Interviewer: The target is the head-tail adaptor protein from Bacillaceae: MINAGHFNKRIEIEAFKGDFDDNGMWVEDWFPFTKAMAFIQVKQLKEVSENDVQTREGYTEMTIRQNKKTMAIETGMRVKQKVFGQELLYKVDDIDYRPNDNKYMTLKCIKE

The starting design is a 91-residue minibinder: PSVEEKIAALEKVKAVFEEAKKNREGAFEKLRKALEDLNPIPYFRRQFLELLEEDEEEGDLSDDVFDDYIDGINLAIEQYRELGDNFNPEQ

This is the structural model for those sequences.
């Protein structure tokens, strides 16, 4: 199922964290975490019912290679993808480590 | 080209990426030329050149970016070896 030709999109993963600036002030922001080539798929549209109003939420899977840095990705991190000079932002909602293949992982993302 | 020729060409492209990782002078030009001149597989040539153009605009050729390219090339080589003519990178 993994196909070398599918990994054709560049993504950047960012972590929200705090650090001290040059003046000793605690600052919280998104920081670069790692980059990856990804296989991006819109896998599932879920209907969400709320007060008899049905909505559909997009759900995007991004399959990337496992390495020391990507294995440290956590839910709540942000994914950036540049498309035609625009930035698309996603939240990592869940992570599937693919039990049959320890070389790849899938980020389950919600577009923001 | 035959599967064996595709594998041999991908090995040559990989070697250029590995050398450019060690010696960053003129890396984008070396990598672009390798993809254009040595890679007989149109799909991978187009896809890697598009990725390289994005990375060049960002000025970004960190070790992680090089390793991503090299790992992608290695996977393609593995799949040509395992599946031969049955491997279709567009499927």
């Amino acid at each position: 199922m993994i196909n070398a030709g599918h990994f054709n999109k560049r993504i950047e993963i960012e972590a929200f964290k705090g650090d001290f600036d040059d003046n000793g002030m605690w600052v919280e922001d998104w920081f670069p975490f790692t980059k990856a080539m990804a296989f991006i798929q819109v896998k599932q549209l879920k209907e969400v019912s709320e007060n008899d109003v049905q909505t559909r939420e997009g759900y995007t899977e991004m399959t990337i290679r496992q390495n020391k840095k990507t294995m440290a990705i956590e839910t709540g991190m942000r994914v950036k993808q540049k498309v035609f000079g625009q930035e698309l932002l996603y939240k990592v909602d869940d992570i599937d480590y693919r039990p049959n293949d320890n070389k790849y992982m899938t980020l389950k993302c919600i577009k923001e | 080209p035959s599967v064996e020729e595709k594998i041999a060409a991908l090995e040559k492209v990989k070697a250029v990426f590995e050398e450019a990782k060690k010696n960053r002078e003129g890396a984008f030009e070396k990598l672009r030329k390798a993809l254009e001149d040595l890679n007989p597989i149109p799909y991978f040539r187009r896809q890697f050149l598009e990725l390289l153009e994005e990375d060049e605009e960002e000025g970004d050729l960190s070790d992680d970016v090089f390793d991503d390219y090299i790992d992608g090339i290695n996977l393609a080589i593995e799949q040509y070896r395992e599946l031969g003519d049955n491997f279709n990178p567009e499927q």

Where do they meet?

Designer: Binder helices 3 and 4 and nearby loops cover the target's N-terminal segment, its M37 and a basic patch including R10, K35, R65 and K82. All structures and binding outcomes here are computed predictions, not measurements. Each mutant is compared with the parent sequence, meaning the best design so far.

Interviewer: What does D71V+P89N do, in helix 4 and the tail loop?

Designer: It is predicted to be strongly deleterious. D71 rests against target R65, while P89 only grazes the target. The mutant cannot be placed reliably, so its contacts offer no explanation.

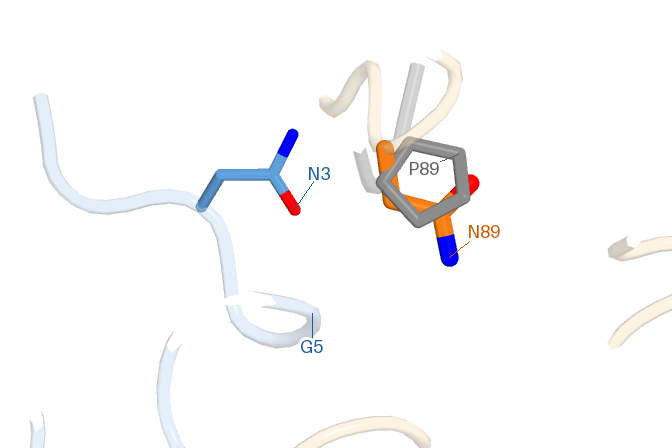
P89N near target N3 and G5, with the old side chain gray, the new one orange and target residues blue. The close-ups each come from a single predicted structure, whose polar contacts are dashed; a bond that most other predictions lack is treated as absent in the text.

Interviewer: And E58D+A76I, in helices 3 and 4?

Designer: It comes out ahead in the prediction and becomes the parent sequence. The shorter acid keeps the salt bridge to target K82, and position 76 still just brushes target A4. Gains appear elsewhere, including a bridge from binder D68 to target R65, so the benefit may be indirect.

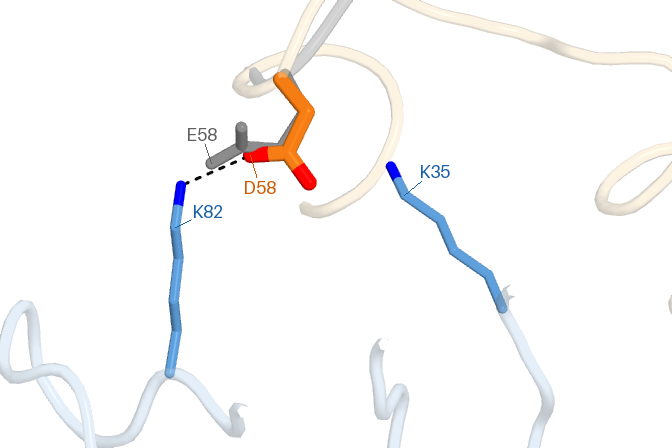
E58D beside target K35 and K82.

Interviewer: What about D58N+L75K+E90R?

Designer: The modelled interface deteriorates sharply. The bridge to target K82 and the leucine's packing against target Y104 disappear, and the binder sits differently, with N58 against target N67. Making the binder more positive plausibly suits this basic surface poorly.

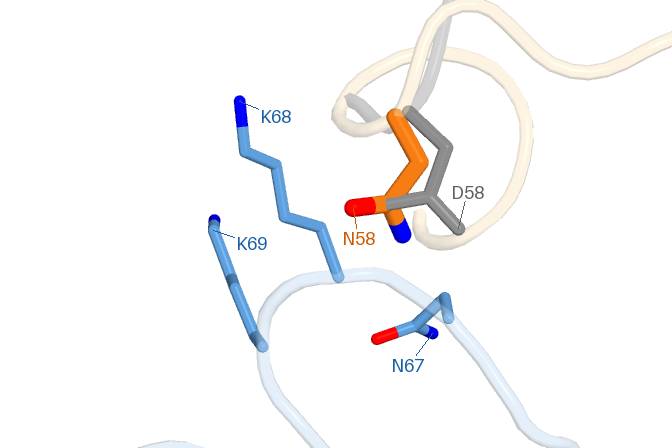
D58N near target N67, K68 and K69, with the old binder overlaid on the new pose.

Interviewer: How does D68L+D71Y fare, both in helix 4?

Designer: It falls far behind in the prediction. D68 bridges target R10 and R65 and hydrogen-bonds to the backbone of target M37. Both new side chains touch that methionine, but leucine can make none of those polar bonds.

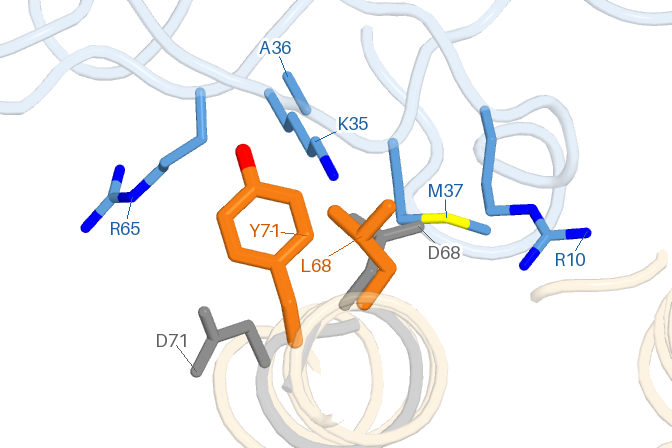
D68L+D71Y near target R10, M37 and R65, with the old binder overlaid on the new pose.

Interviewer: And D68I+Q79T, in the same helix?

Designer: It is predicted to be highly deleterious, with no dependable placement. Isoleucine removes the charge at 68, and threonine may be too short for Q79's hydrogen bonds to the backbone of target I2 and A4.

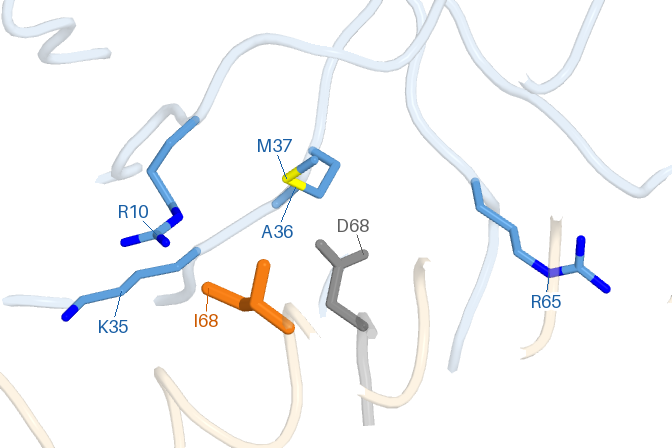
D68I among target R10, M37 and R65.

Interviewer: What happens with V65H+D68W?

Designer: The modelled interface deteriorates greatly. Histidine loses the valine's contact with target K35. Tryptophan lies against target A36, M37 and R65, but that packing apparently makes a poor substitute for the salt bridges.

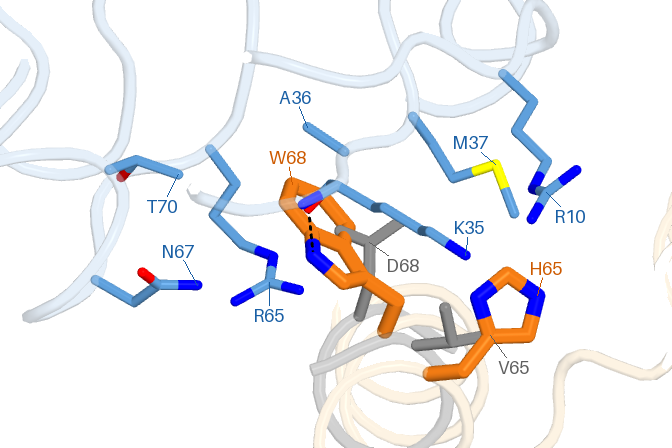
V65H+D68W near target K35, M37 and R65.

Interviewer: And Y43G+Q91Y, in helix 3 and the tail?

Designer: That mutant comes out far behind in the prediction. Y43 lies against target G5 and hydrogen-bonds to its backbone, whereas neither new residue keeps a lasting contact. Glycine may also loosen the helix.

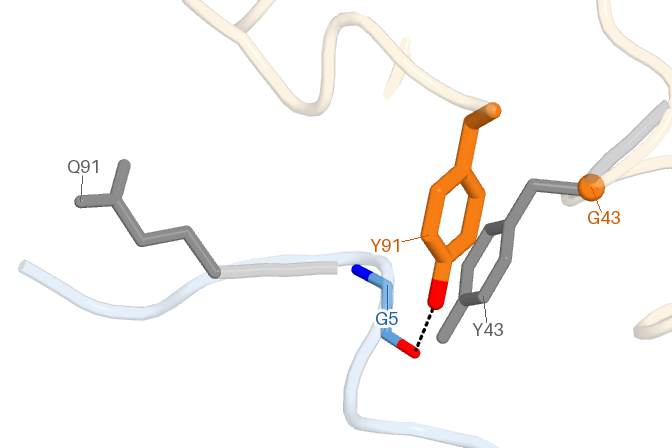
Y43G+Q91Y with target G5, the old binder overlaid on the new pose.

Interviewer: What of D58L+L75K+N88V?

Designer: It is predicted to be severely deleterious. The binder shifts, losing its bridge to target K82, packing on target Y104 and backbone hydrogen bond to target N3. The earlier L75K mutant also loses the acid at 58, so those effects cannot be separated.

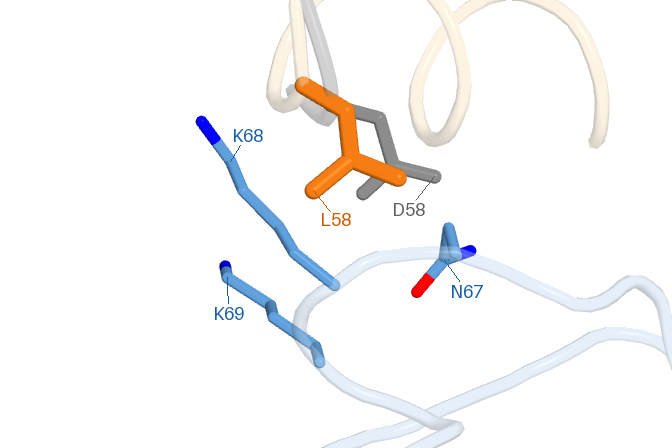
D58L near target N67, K68 and K69, with the old binder overlaid on the new pose.

Interviewer: How about L75F+Q79F?

Designer: It lands far behind in the prediction, without a reliable pose. Phenylalanine cannot supply the glutamine's hydrogen bonds to the target backbone, and the two rings may crowd this end of helix 4.

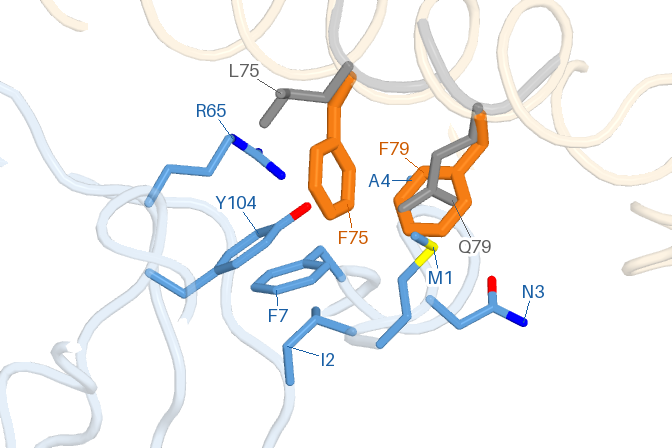
L75F+Q79F laid onto the earlier pose, near target I2, A4 and Y104.

Interviewer: And D71E+F87Y+N88S?

Designer: The modelled interface deteriorates. E71 reaches target R65, Y87 adds hydrogen bonds to target N3 and G5, and S88 retains its backbone bond. However, binder F44 and F48 lose their packing on target A4 and M37 respectively, which may outweigh the gains.

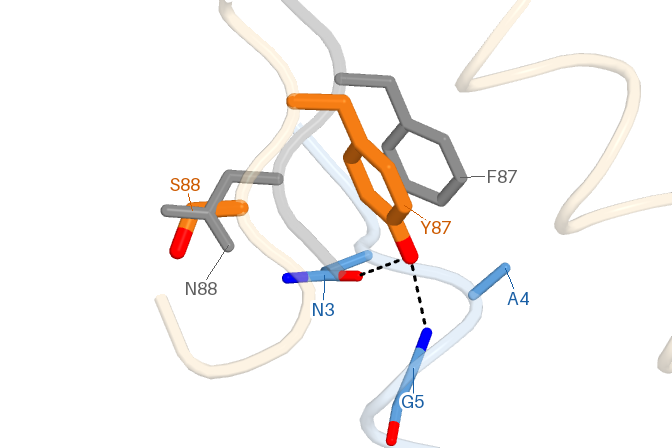
F87Y+N88S beside target N3, A4 and G5.

Interviewer: What does D55Q+E82W do, in helices 3 and 4?

Designer: It is predicted to be very deleterious. Position 55 loses its salt bridge to target R10, and the pose changes, with W82 against target F16 and E28. The tryptophan may favor that patch outside the original site.

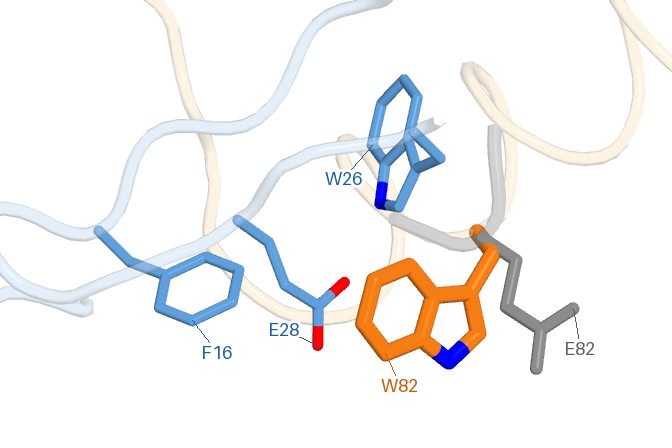
E82W near target F16, W26 and E28, with the old binder overlaid on the new pose.

Interviewer: And D55Y+P89Y?

Designer: It comes out behind in the prediction. Y55 trades the salt bridge for packing on target R10 and M37, while Y89 stays peripheral. Target R10 now pairs with binder E54 and D58 and releases D68, perhaps a poorer arrangement.

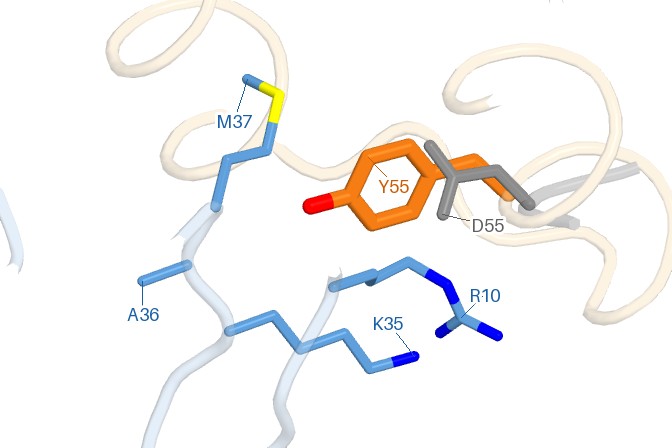
D55Y beside target R10 and M37.

Interviewer: What about Y69G+D71V, in helix 4?

Designer: The modelled interface deteriorates drastically, and no trustworthy pose remains. Glycine removes the ring that rests on target M37, and both new residues are relatively poor helix formers, which could contribute.

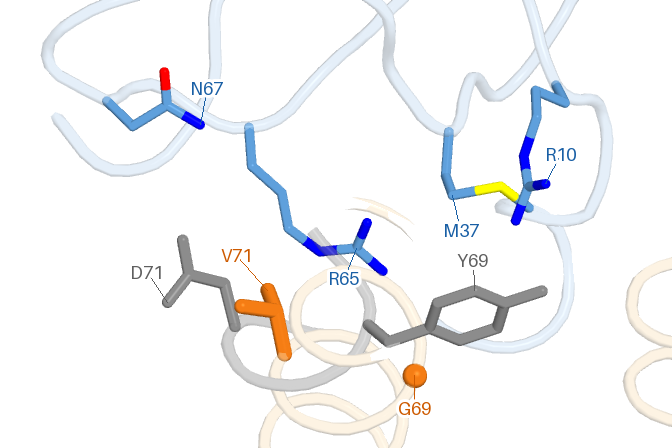
Y69G+D71V near target M37 and R65.

Interviewer: And E54R+I76L?

Designer: It is predicted to be strongly deleterious. L76 packs more closely on target A4, and position 54 in helix 3 only skims the target either way, so the contacts explain little. Repulsion between the new arginine and target R10 or K82 is one possibility.

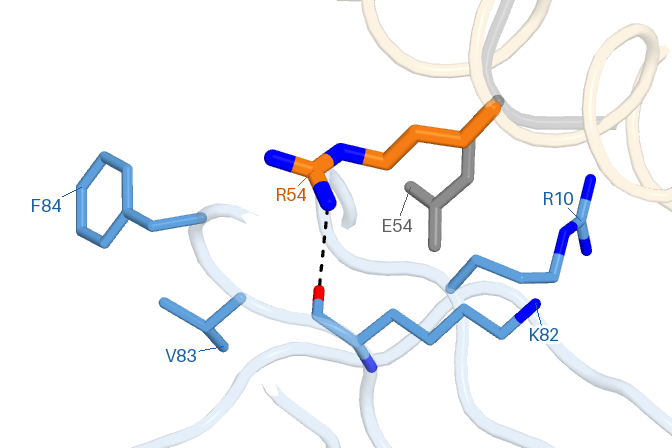
E54R near target R10, K82 and F84.

Interviewer: How does D71F+G72V+Q91H fare?

Designer: The modelled interface improves, and this becomes the parent sequence. Positions 71 and 72 go from glancing contact to real packing, F71 against target R65 and Y104, and V72 against target F7 and M37. H91 remains marginal. Filling this largely hydrophobic space probably helps, though no mutation is tested alone.

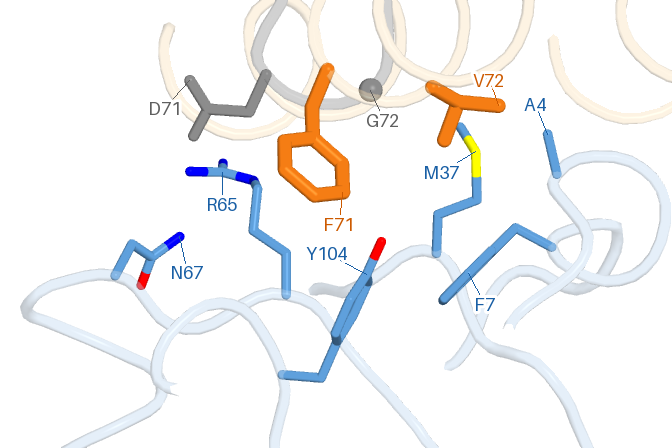
D71F+G72V among target F7, M37, R65 and Y104.

Interviewer: What about D55F+E90Y?

Designer: It is predicted to be neutral, so the parent sequence stays. F55 exchanges bridges to target R10 and K35 for packing on target R10 and M37, and Y90's backbone bonds to target H6. Binder D58 switches from target K82 to R10, possibly compensating.

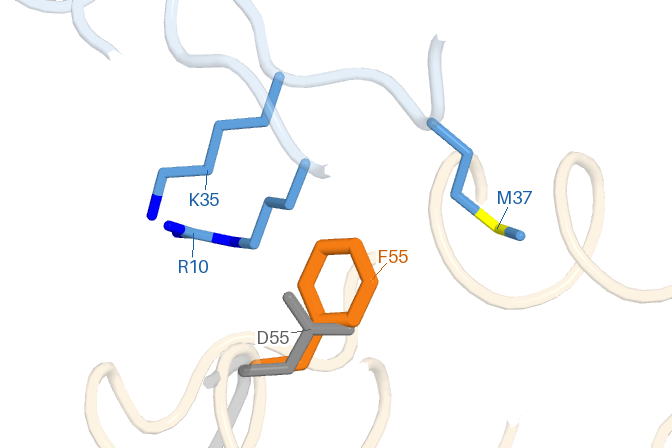
D55F beside target R10, K35 and M37.

Interviewer: And V65I+I76A, both in helix 4?

Designer: This mutant comes out ahead in the prediction and is carried forward as the parent sequence. V65 hardly reaches target R10, while the larger isoleucine packs against target R10 and K35, whose long side chains offer nonpolar surface. Position 76 returns to alanine and eases off target A4, which binder V72 now contacts. Either mutation could be responsible.

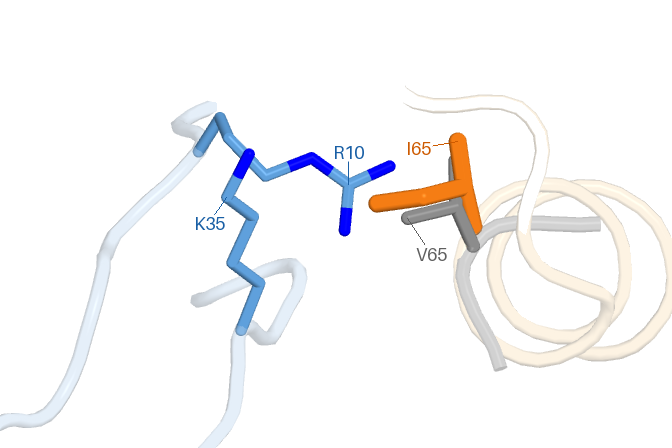
V65I beside target R10 and K35.

Interviewer: What happens with D58Y+D68W?

Designer: The modelled interface deteriorates. Y58 leans on target K82, and W68 packs on target A36, M37 and R65 while bonding to the backbone of target K35. The salt bridges of both aspartates are gone, which likely costs more.

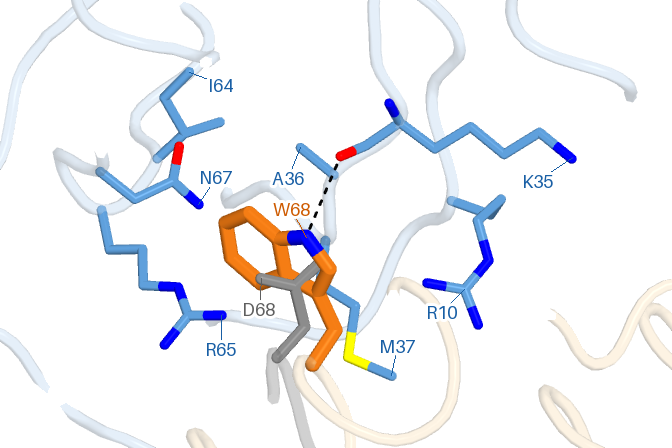
D68W among target K35, A36, M37 and R65.

Interviewer: And Y69V+E90S?

Designer: It is predicted to be deleterious. Valine loses the tyrosine's packing on target M37, and binder L51 slips off target N8 and K9. E90 has only a faint contact to lose, so the missing ring seems the likelier cause.

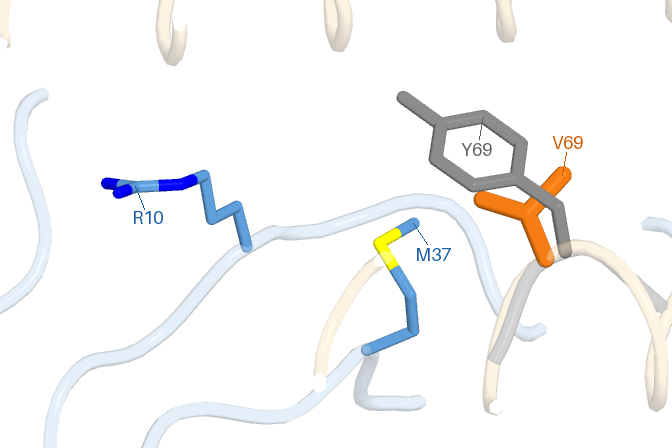
Y69V near target R10 and M37.

Interviewer: Which design is best overall?

Designer: The one carrying E58D+V65I+D71F+G72V+Q91H. It comes out far ahead of the start in the prediction, with a confidently modelled interface. Its sequence is: PSVEEKIAALEKVKAVFEEAKKNREGAFEKLRKALEDLNPIPYFRRQFLELLEEDEEDGDLSDDIFDDYIFVINLAIEQYRELGDNFNPEH

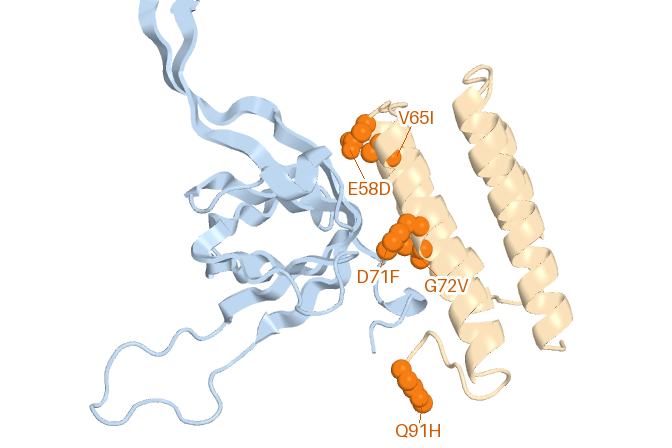
The final complex, with the target pale blue, the binder pale orange and side chains that differ from the start as orange spheres.

Interviewer: So what does this target want from a binder?

Designer: The predictions favor acids facing its basic patch: binder D68 against target R10 and R65, and binder D58 against target K35 and K82. Every mutant replacing either aspartate falls behind, although always alongside other mutations. The acid at binder position 55 seems more negotiable, since a mutant with phenylalanine there is neutral.

They also favor hydrophobic packing beside those charges: binder L51 and Y69 on target M37, I65 along target R10 and K35, an aromatic F71 against target R65 and Y104, and aliphatic V72 and L75 around target A4. Binder Y43, Q47 and Q79 supply hydrogen bonds to the target's N-terminal backbone, with F44 packing on target A4 and G5.

They disfavor mutants that add positive charge at binder positions 54 or 75, strip the rings from 43 or 69, or trade the polar bonds of 68 and 79 for hydrophobic bulk.